The target was an OmpR/PhoB-type domain-containing protein from the Terrabacteria group, with the sequence: MTKPFSPKELVARLRAVFRRIETATSTGSEMIRIAGLTLDVPRMRVTSELREIEELTPTEFELLATLTRQPGRVFTRAQLLDAIHGVAFESYERAIDAHIKNIRRKIEVKAGEPKYILTVYGVGYKFADK

The starting binder was an antibody Fv (heavy and light chains prefixed H: and L:, each numbered sequentially), with the sequence: VH: EVQLLESGGGLVQPGGSLRLSCAASGFTLSGYGMSWVRQAPGKGLEWVSAIFEKYGIIYYADSVKGRFTISRDNSKNTLYLQMNSLRAEDTAVYYCAKAKGQTAIADFWGQGTLVTVSS VL: DIQMTQSPSSLSASVGDRVTITCRASQSVDDHLNWYQQKPGKAPKLLIYAASKLQSGVPSRFSGSGSGTDFTLTISSLQPEDFATYYCQQILGETKTFGQGTKVEIK

Here is the predicted structure of the unmutated complex.
């Protein structure tokens, strides 16, 4: 066997490409501006008015974009997993907690006292609506 | 003052059905996470189900999934547990619990209602 | 499901003793951990939530610590009213599992 990718990995890579193409064609140069953060969707970049922040991975960016598009909406781990399916096909529900932790480390002033991504104990995660 | 009153327990044959009620007073039920927890005689606590109405989210324990249905009637400020296809191992005291806001942190509990599943 | 294992399953102690109860999760639950007290014939009562936060009206002799997989409930000076069964509960997963309980008895 000389294939460079597993069939599942190939499908996930193709889905990620299709999602990027579809997003770019439907939204053009989409920017999400919320709570002093700016998400440059085509470039998958996040900047902050308050501080310099570390570059997010594609998976981390997609989670943050999903949350910020619907501020205040609580997403379950299963819903967040579905949202990133085309970017990170090997992710599991428990991996969502690790991704949220990494996003908080990068964008929050104090990761232990988050102001952007909030935990709803026993339910899931949301982006703060104020 | 917050009160939760469970009712609807009793003796039922295996394969039978019961509907438990939890009448809430002192708070609006839909504003809070609500749950059912059971305790078999002489045993520990076992979580059964939770509902987070504001978010449209319901969870069940694997042992009851497909047989039990949690629901509420907001006009009566009452939580329900419909229990179908009952088994002997469902014999327990069933507690209704209210959480802190729309979370799973159960800060107030009713006194429970006994369900006995026996031939 | 995330399994919660309490240790010990029972203990005997005297009034004034420092009592420590542990709870271990089969996988990380971060700080999504509650502690409850239950006296015979009574409903459970919340003591600690979010691993370490004291519930309103609970005496300060109760404290919780830990995160991830290992958690501890401590009673700094046991009182007569503290003889009860104690349960931990994780609420991270979709299922909100309890530990099997720890019975604290008078010596």
């Amino acid at each position: 066997m000389t294939k460079p990718f597993s069939p599942k990995e190939l499908v996930a890579r193709l889905r990620a490409v299709f999602r990027r193409i579809e997003t770019a064609t439907s939204t053009g140069s989409e920017m999400i501006r919320i709570a002093g953060l700016t998400l440059d969707v085509p470039r998958m970049r996040v900047t902050s008015e308050l501080r310099e922040i570390e570059e997010l991975t594609p998976t981390e960016f997609e989670l943050l974009a999903t949350l910020t598009r619907q501020p205040g909406r609580v997403f379950t781990r299963a819903q967040l997993l579905d949202a990133i399916h085309g970017v990170a096909f090997e992710s599991y529900e428990r991996a969502i907690d690790a991704h949220i932790k990494n996003i908080r480390r990068k964008i929050e002033v104090k990761a232990g006292e988050p102001k952007y991504i909030l935990t709803v104990y026993g339910v899931g995660y949301k982006f703060a609506d104020k | 003052e917050v009160q939760l009153l469970e009712s609807g327990g009793g003796l039922v044959q295996p394969g039978g059905s019961l509907r438990l009620s939890c009448a809430a007073s002192g708070f609006t039920l839909s504003g809070y996470g609500m749950s059912w927890v059971r305790q078999a005689p002489g045993k520990g606590l076992e979580w059964v189900s939770a509902i987070f109405e504001k978010y449209g989210i319901i969870y069940y324990a694997d042992s009851v999934k497909g047989r039990f249905t949690i629901s509420r009637d907001n006009s009566k400020n009452t939580l329900y547990l419909q229990m179908n296809s009952l088994r002997a191992e469902d014999t327990a005291v069933y507690y209704c619990a209210k959480a802190k806001g729309q979370t799973a942190i159960a800060d107030f509990w009713g006194q429970g209602t006994l369900v006995t599943v026996s031939s | 499901d995330i399994q919660m294992t309490q240790s010990p399953s029972s203990l005997s102690a005297s009034v004034g003793d420092r009592v420590t109860i542990t709870c271990r999760a089969s996988q990380s639950v971060d700080d999504h951990l509650n502690w409850y007290q239950q006296k015979p014939g009574k409903a459970p009562k919340l003591l600690i939530y979010a691993a370490s936060k004291l519930q309103s009206g609970v005496p300060s002799r109760f404290s919780g610590s830990g995160s991830g997989t290992d958690f501890t409930l401590t009673i700094s000076s046991l009182q007569p009213e503290d003889f009860a069964t104690y349960y931990c509960q994780q609420i991270l997963g979709e299922t909100k599992t309890f530990g099997q309980g720890t019975k604290v008895e008078i010596k």

All structures and binding effects described here were inferred by computation rather than observed.

The first mutant carried H:I105→S in CDR-H3. The starting design, which served as the initial template, could not be placed reliably on the target, so the isoleucine had no assignable contacts. Compared with this template, the substitution produced looser predicted binding. The mutant's placement was equally uncertain, leaving no structural explanation.

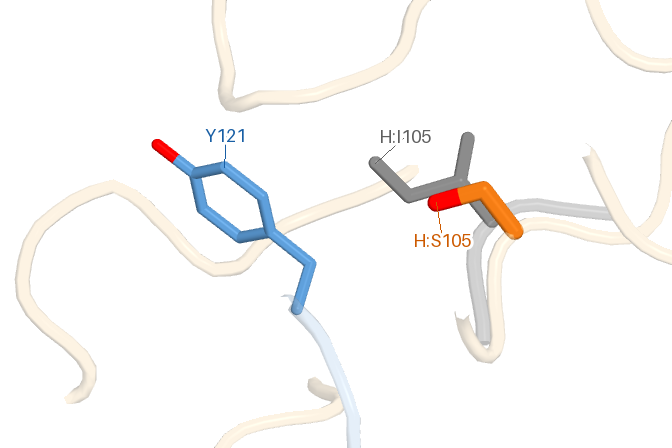
H:I105→S near target Y121, with the old side chain in gray, the new one in orange and the target in blue. Each close-up shows one of several predicted models, with close polar atoms joined by dashes; the description keeps to bonds found in a majority of the models.

H:Q102→E changed another CDR-H3 residue whose partners were unknown. When it was introduced, predicted affinity rose sharply, and the mutant became the template. The complex now had a well-defined pose, in which H:E102 formed a salt bridge with target K126. Because glutamate and glutamine are nearly the same size, the added negative charge probably accounted for the gain.

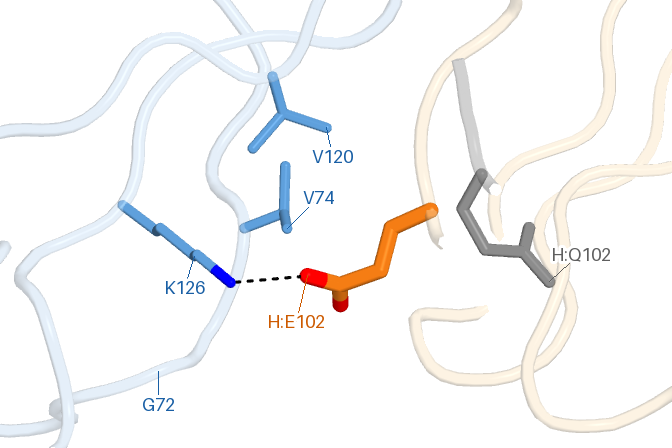
H:Q102→E with target G72, V74, V120 and K126.

The next mutant combined H:E102→Y, at the residue paired with target K126, with L:H32→Y, at a CDR-L1 histidine that lay against target Y121. With both tyrosines swapped in, the design ended up a far weaker binder in the prediction, and the template was retained. No reliable pose remained. Loss of the charge pair and crowding beside target Y121 were both plausible causes, which this mutant could not separate.

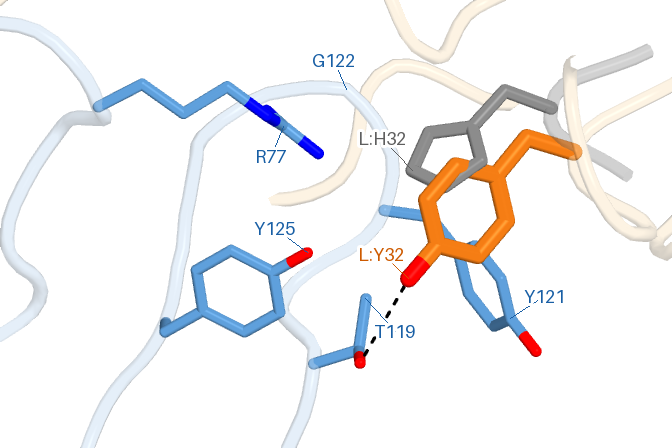
L:H32→Y with target R77, T119, Y121, G122 and Y125.

L:L92→A shortened a CDR-L3 leucine that only grazed target R77 and D97. The substitution was predicted to weaken binding greatly and was not kept. The backbone of L:A92 formed hydrogen bonds to target R77 and R94, and L:D30 no longer sat close to the like charge of target D97. These apparently favorable changes did not explain the result, although the leucine may have supported the shape of its own loop.

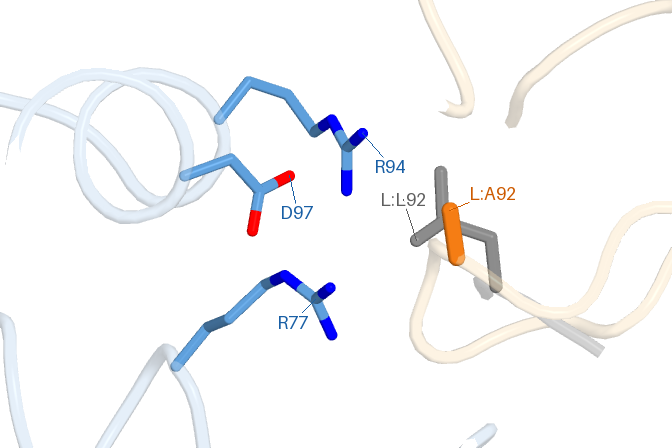
L:L92→A with target R77, R94 and D97.

In CDR-L1, L:S28→G removed a side chain in marginal contact with target R94. It produced predicted binding about equivalent to that of the template, which stayed unchanged. The glycine remained at the fringe of the same arginine, suggesting that the serine side chain contributed little.

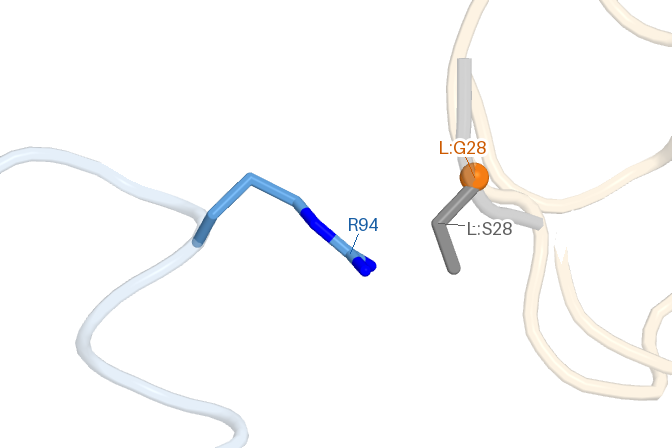
L:S28→G beside target R94.

H:A104→Y enlarged a CDR-H3 residue that shared a backbone-to-backbone hydrogen bond with target Y121 and rested on target G122. When the tyrosine was put in, computed affinity fell steeply, and the mutant was set aside. H:Y104 kept both interactions and also reached target V123, so lost contacts were not the evident cause. A large, rigid aromatic ring may have been difficult to accommodate so close to the target backbone.

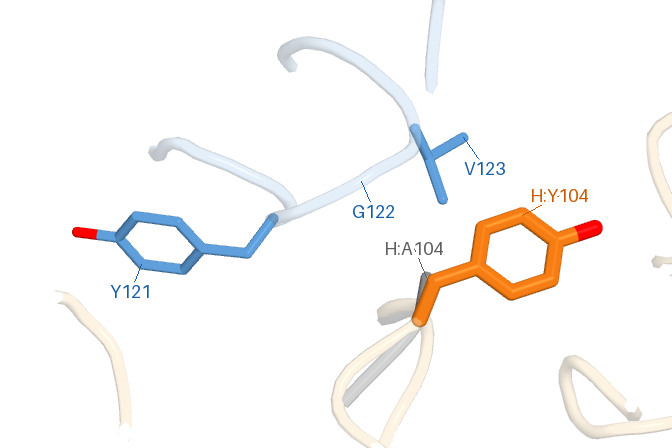
H:A104→Y with target Y121, G122 and V123.

H:Y59→F in CDR-H2 was then paired with L:H32→Q. The tyrosine had brushed target T76, G122 and V123, while the histidine had leaned on target Y121. With the pair swapped in, the design emerged as a stronger predicted binder and became the template. H:F59 settled against target T76, and L:Q32 preserved the contact with target Y121 while adding a hydrogen bond to the backbone of G122. The flexible amide may have reached a partner that the histidine ring could not, and phenylalanine may have suited the threonine's methyl group, but neither substitution was tested alone.

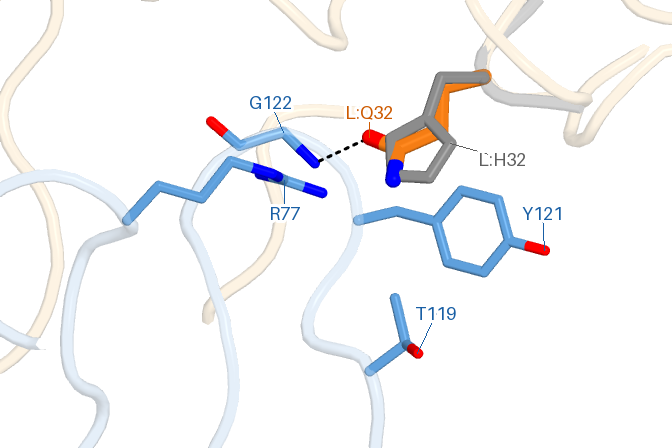
L:H32→Q with target R77, T119, Y121 and G122.

Another double mutant joined H:F52→I, at a CDR-H2 residue touching target V123, to H:A104→L, at the alanine that engaged target Y121 and G122. Together they were predicted to leave binding essentially as it was, and neither was adopted. H:I52 still met target V123, and H:L104 kept the alanine's interactions while extending to that same valine. Position H:104 thus appeared to tolerate a larger aliphatic side chain, at least in this pairing.

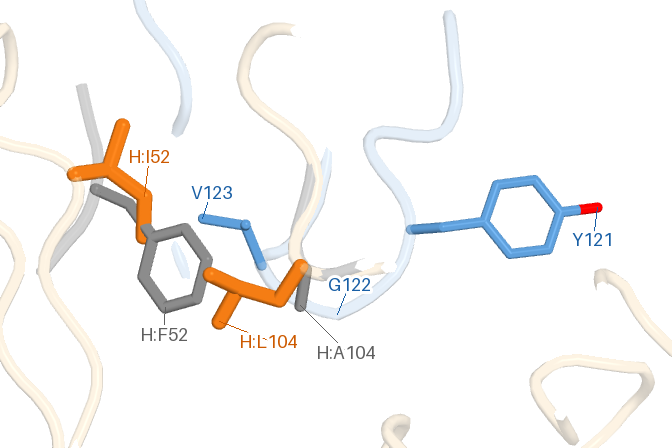
H:A104→L and H:F52→I with target Y121, G122 and V123.

H:F52→I was also examined alone, again replacing the ring that lay against target V123. Relative to the template it produced roughly equivalent modelled binding, and the phenylalanine was retained. Isoleucine maintained the contact, which evidently did not require an aromatic group. The result also implied that H:L104 had been close to neutral in the preceding mutant.

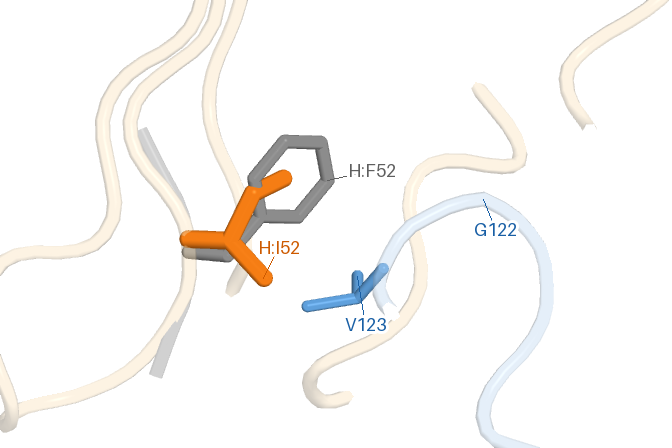
H:F52→I with target G122 and V123.

H:F52→V and H:Y55→S together reduced two CDR-H2 aromatics, which contacted target V123 and R73, respectively. When both were introduced, predicted affinity fell, and the template stood. H:V52 still reached target V123, but H:S55 had no persistent partner. Packing was also lost between H:E102 and target V120, and between L:L92 and target R77. Serine was probably too short to replace the tyrosine, although a cost from the valine could not be excluded.

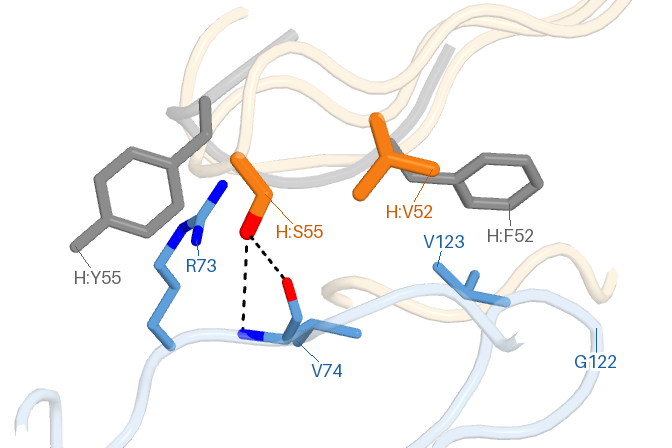
H:Y55→S and H:F52→V with target R73, V74, G122 and V123.

L:Q32→Y replaced the glutamine that lay against target Y121 and hydrogen-bonded to the backbone of G122. With tyrosine swapped in, the design ended up a much weaker predicted binder and was discarded. It could no longer be positioned with confidence, perhaps because the ring was too bulky for the site. This suggested that L:Y32 could have been enough to impair the earlier double-tyrosine mutant.

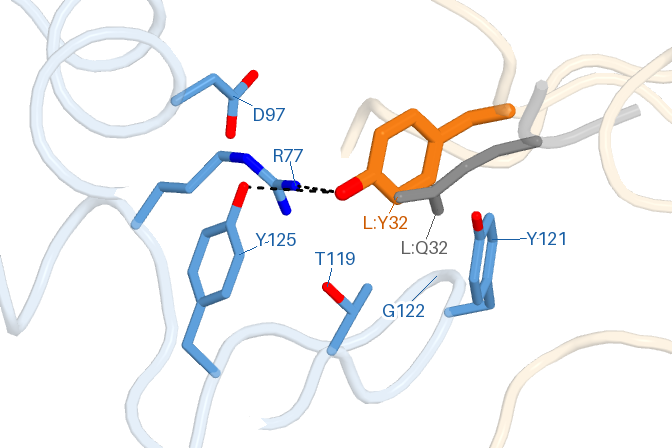
L:Q32→Y with target R77, D97, T119, Y121, G122 and Y125.

L:Q32→L exchanged the same glutamine, with its contacts to target Y121 and G122, for a nonpolar residue of similar size. The substitution was predicted to weaken binding severely, so glutamine stayed. Again no dependable pose emerged. Bulk alone could not readily explain both results, and the position more likely needed a compact or flexible polar group able to hydrogen-bond to the target backbone.

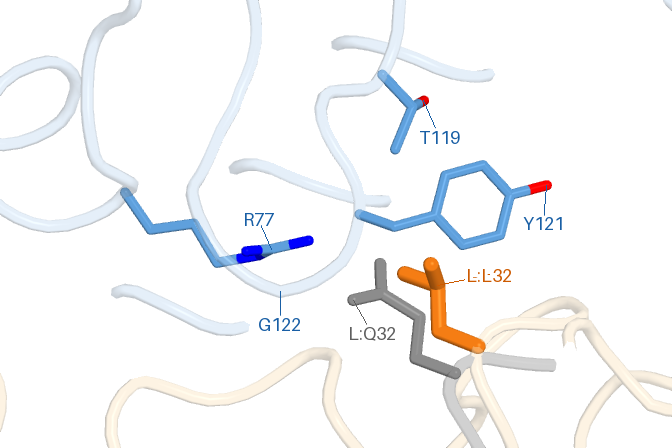
L:Q32→L with target R77, T119, Y121 and G122.

L:D31→T in CDR-L1 was combined with L:A50→R in CDR-L2. Both original residues packed against target Y121, and the aspartate also hydrogen-bonded to it. Compared with the template, the pair produced far looser computed binding and was not carried forward. L:R50 made both kinds of contact with target Y121, but L:T31 had no stable partner. In the heavy chain, H:Y55 lost target R73, and H:E102 lost both target V120 and its salt bridge to K126. Fitting a long arginine into an alanine's space may have shifted the whole Fv, though removal of the aspartate could have mattered as much.

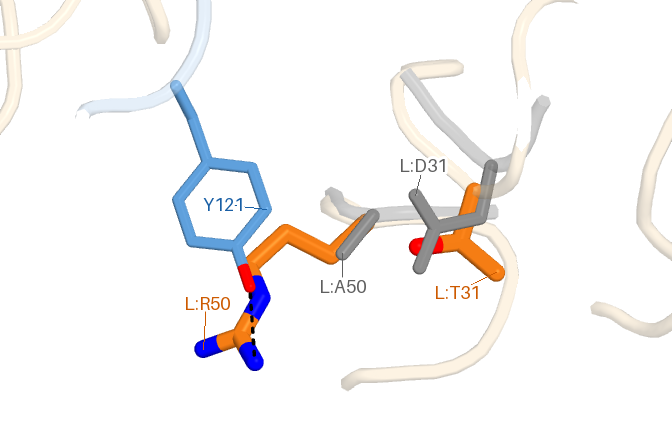
L:A50→R and L:D31→T around target Y121.

H:A104→M was next combined with L:K96→R in CDR-L3. The alanine shared its backbone hydrogen bond with target Y121 and touched G122, while the lysine donated a hydrogen bond to the backbone of that glycine. When the two substitutions were made, predicted affinity rose, and the mutant became the template. Both new residues reproduced the old contacts, but CDR-H2 rearranged. H:Y55 left target R73 and gained T76 and V123, while H:F52 lost target V123 and H:I57 lost target T76. The benefit may have come from this reseating, and it could not be assigned to either substitution.

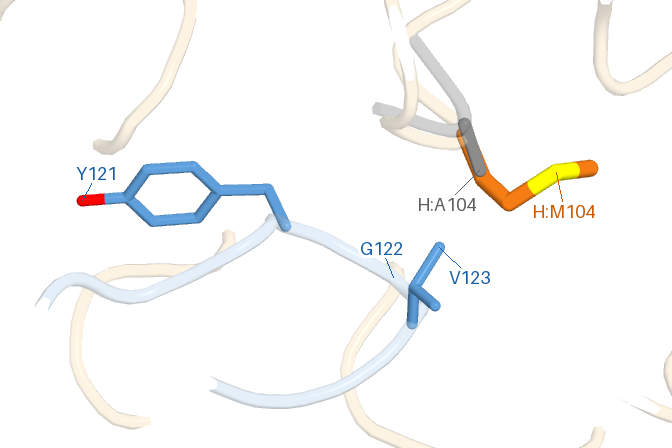
H:A104→M with target Y121, G122 and V123.

H:Y55→H altered the tyrosine that now spanned target V74, T76 and V123. With histidine swapped in, the design ended up a weaker binder in the prediction, and the template was kept. H:H55 held both valines but lost target T76, while H:E102 regained a salt bridge to target K126 that the template lacked. The smaller, more polar ring probably covered this largely nonpolar patch less well, and the restored charge pair apparently did not compensate.

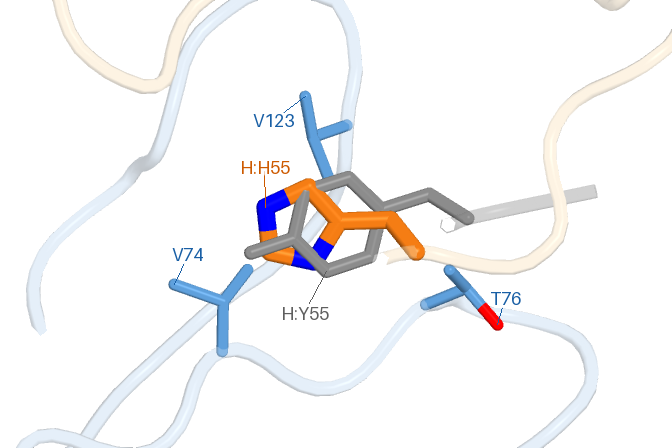
H:Y55→H with target V74, T76 and V123.

The best design overall carried H:Y59→F, H:Q102→E, H:A104→M, L:H32→Q and L:K96→R. It had a confidently modelled interface and was predicted to bind far better than the starting design. Its sequence was: VH: EVQLLESGGGLVQPGGSLRLSCAASGFTLSGYGMSWVRQAPGKGLEWVSAIFEKYGIIFYADSVKGRFTISRDNSKNTLYLQMNSLRAEDTAVYYCAKAKGETMIADFWGQGTLVTVSS VL: DIQMTQSPSSLSASVGDRVTITCRASQSVDDQLNWYQQKPGKAPKLLIYAASKLQSGVPSRFSGSGSGTDFTLTISSLQPEDFATYYCQQILGETRTFGQGTKVEIK

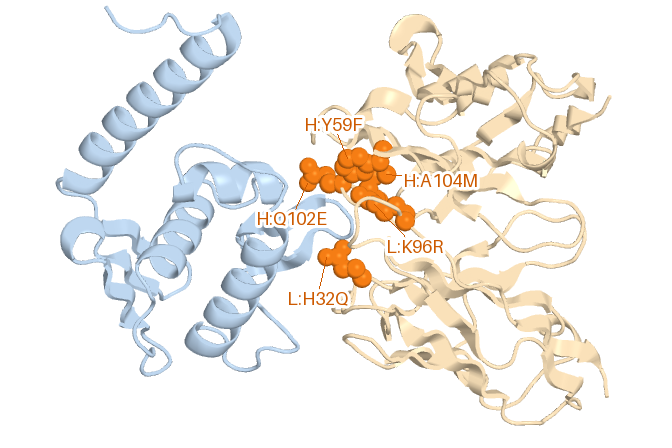
The final complex, with the target in pale blue, the binder in pale orange and the side chains that differ from the start as orange spheres.

Taken together, the predictions favored a binder that enclosed target Y121 and hydrogen-bonded to the backbone of its loop. In the final model, H:T103, H:I105, L:D31, L:Q32, L:A50 and L:I91 surrounded that tyrosine, H:M104 paired with its backbone, and L:Q32 and L:R96 bonded to the backbone of target G122. The preferred side chains were glutamine at L:32 and a small or flexible nonaromatic residue at H:104, with methionine faring best in combination with arginine at L:96. On the neighboring patch of target V74, T76 and V123, tyrosine was favored at H:55, whereas H:52 accepted phenylalanine or isoleucine. Glutamate at H:102 gave the only large predicted gain in a single step, although its salt bridge to target K126 did not persist in the final model.

The predictions argued against tyrosine at H:104, tyrosine or leucine at L:32, the pairing of L:T31 with L:R50, and the smaller replacements tried for H:Y55, H:I105 and L:L92. They also cautioned against judging a substitution by its contacts alone, since both H:Y104 and L:A92 gained interactions with the target while predicted binding fell sharply.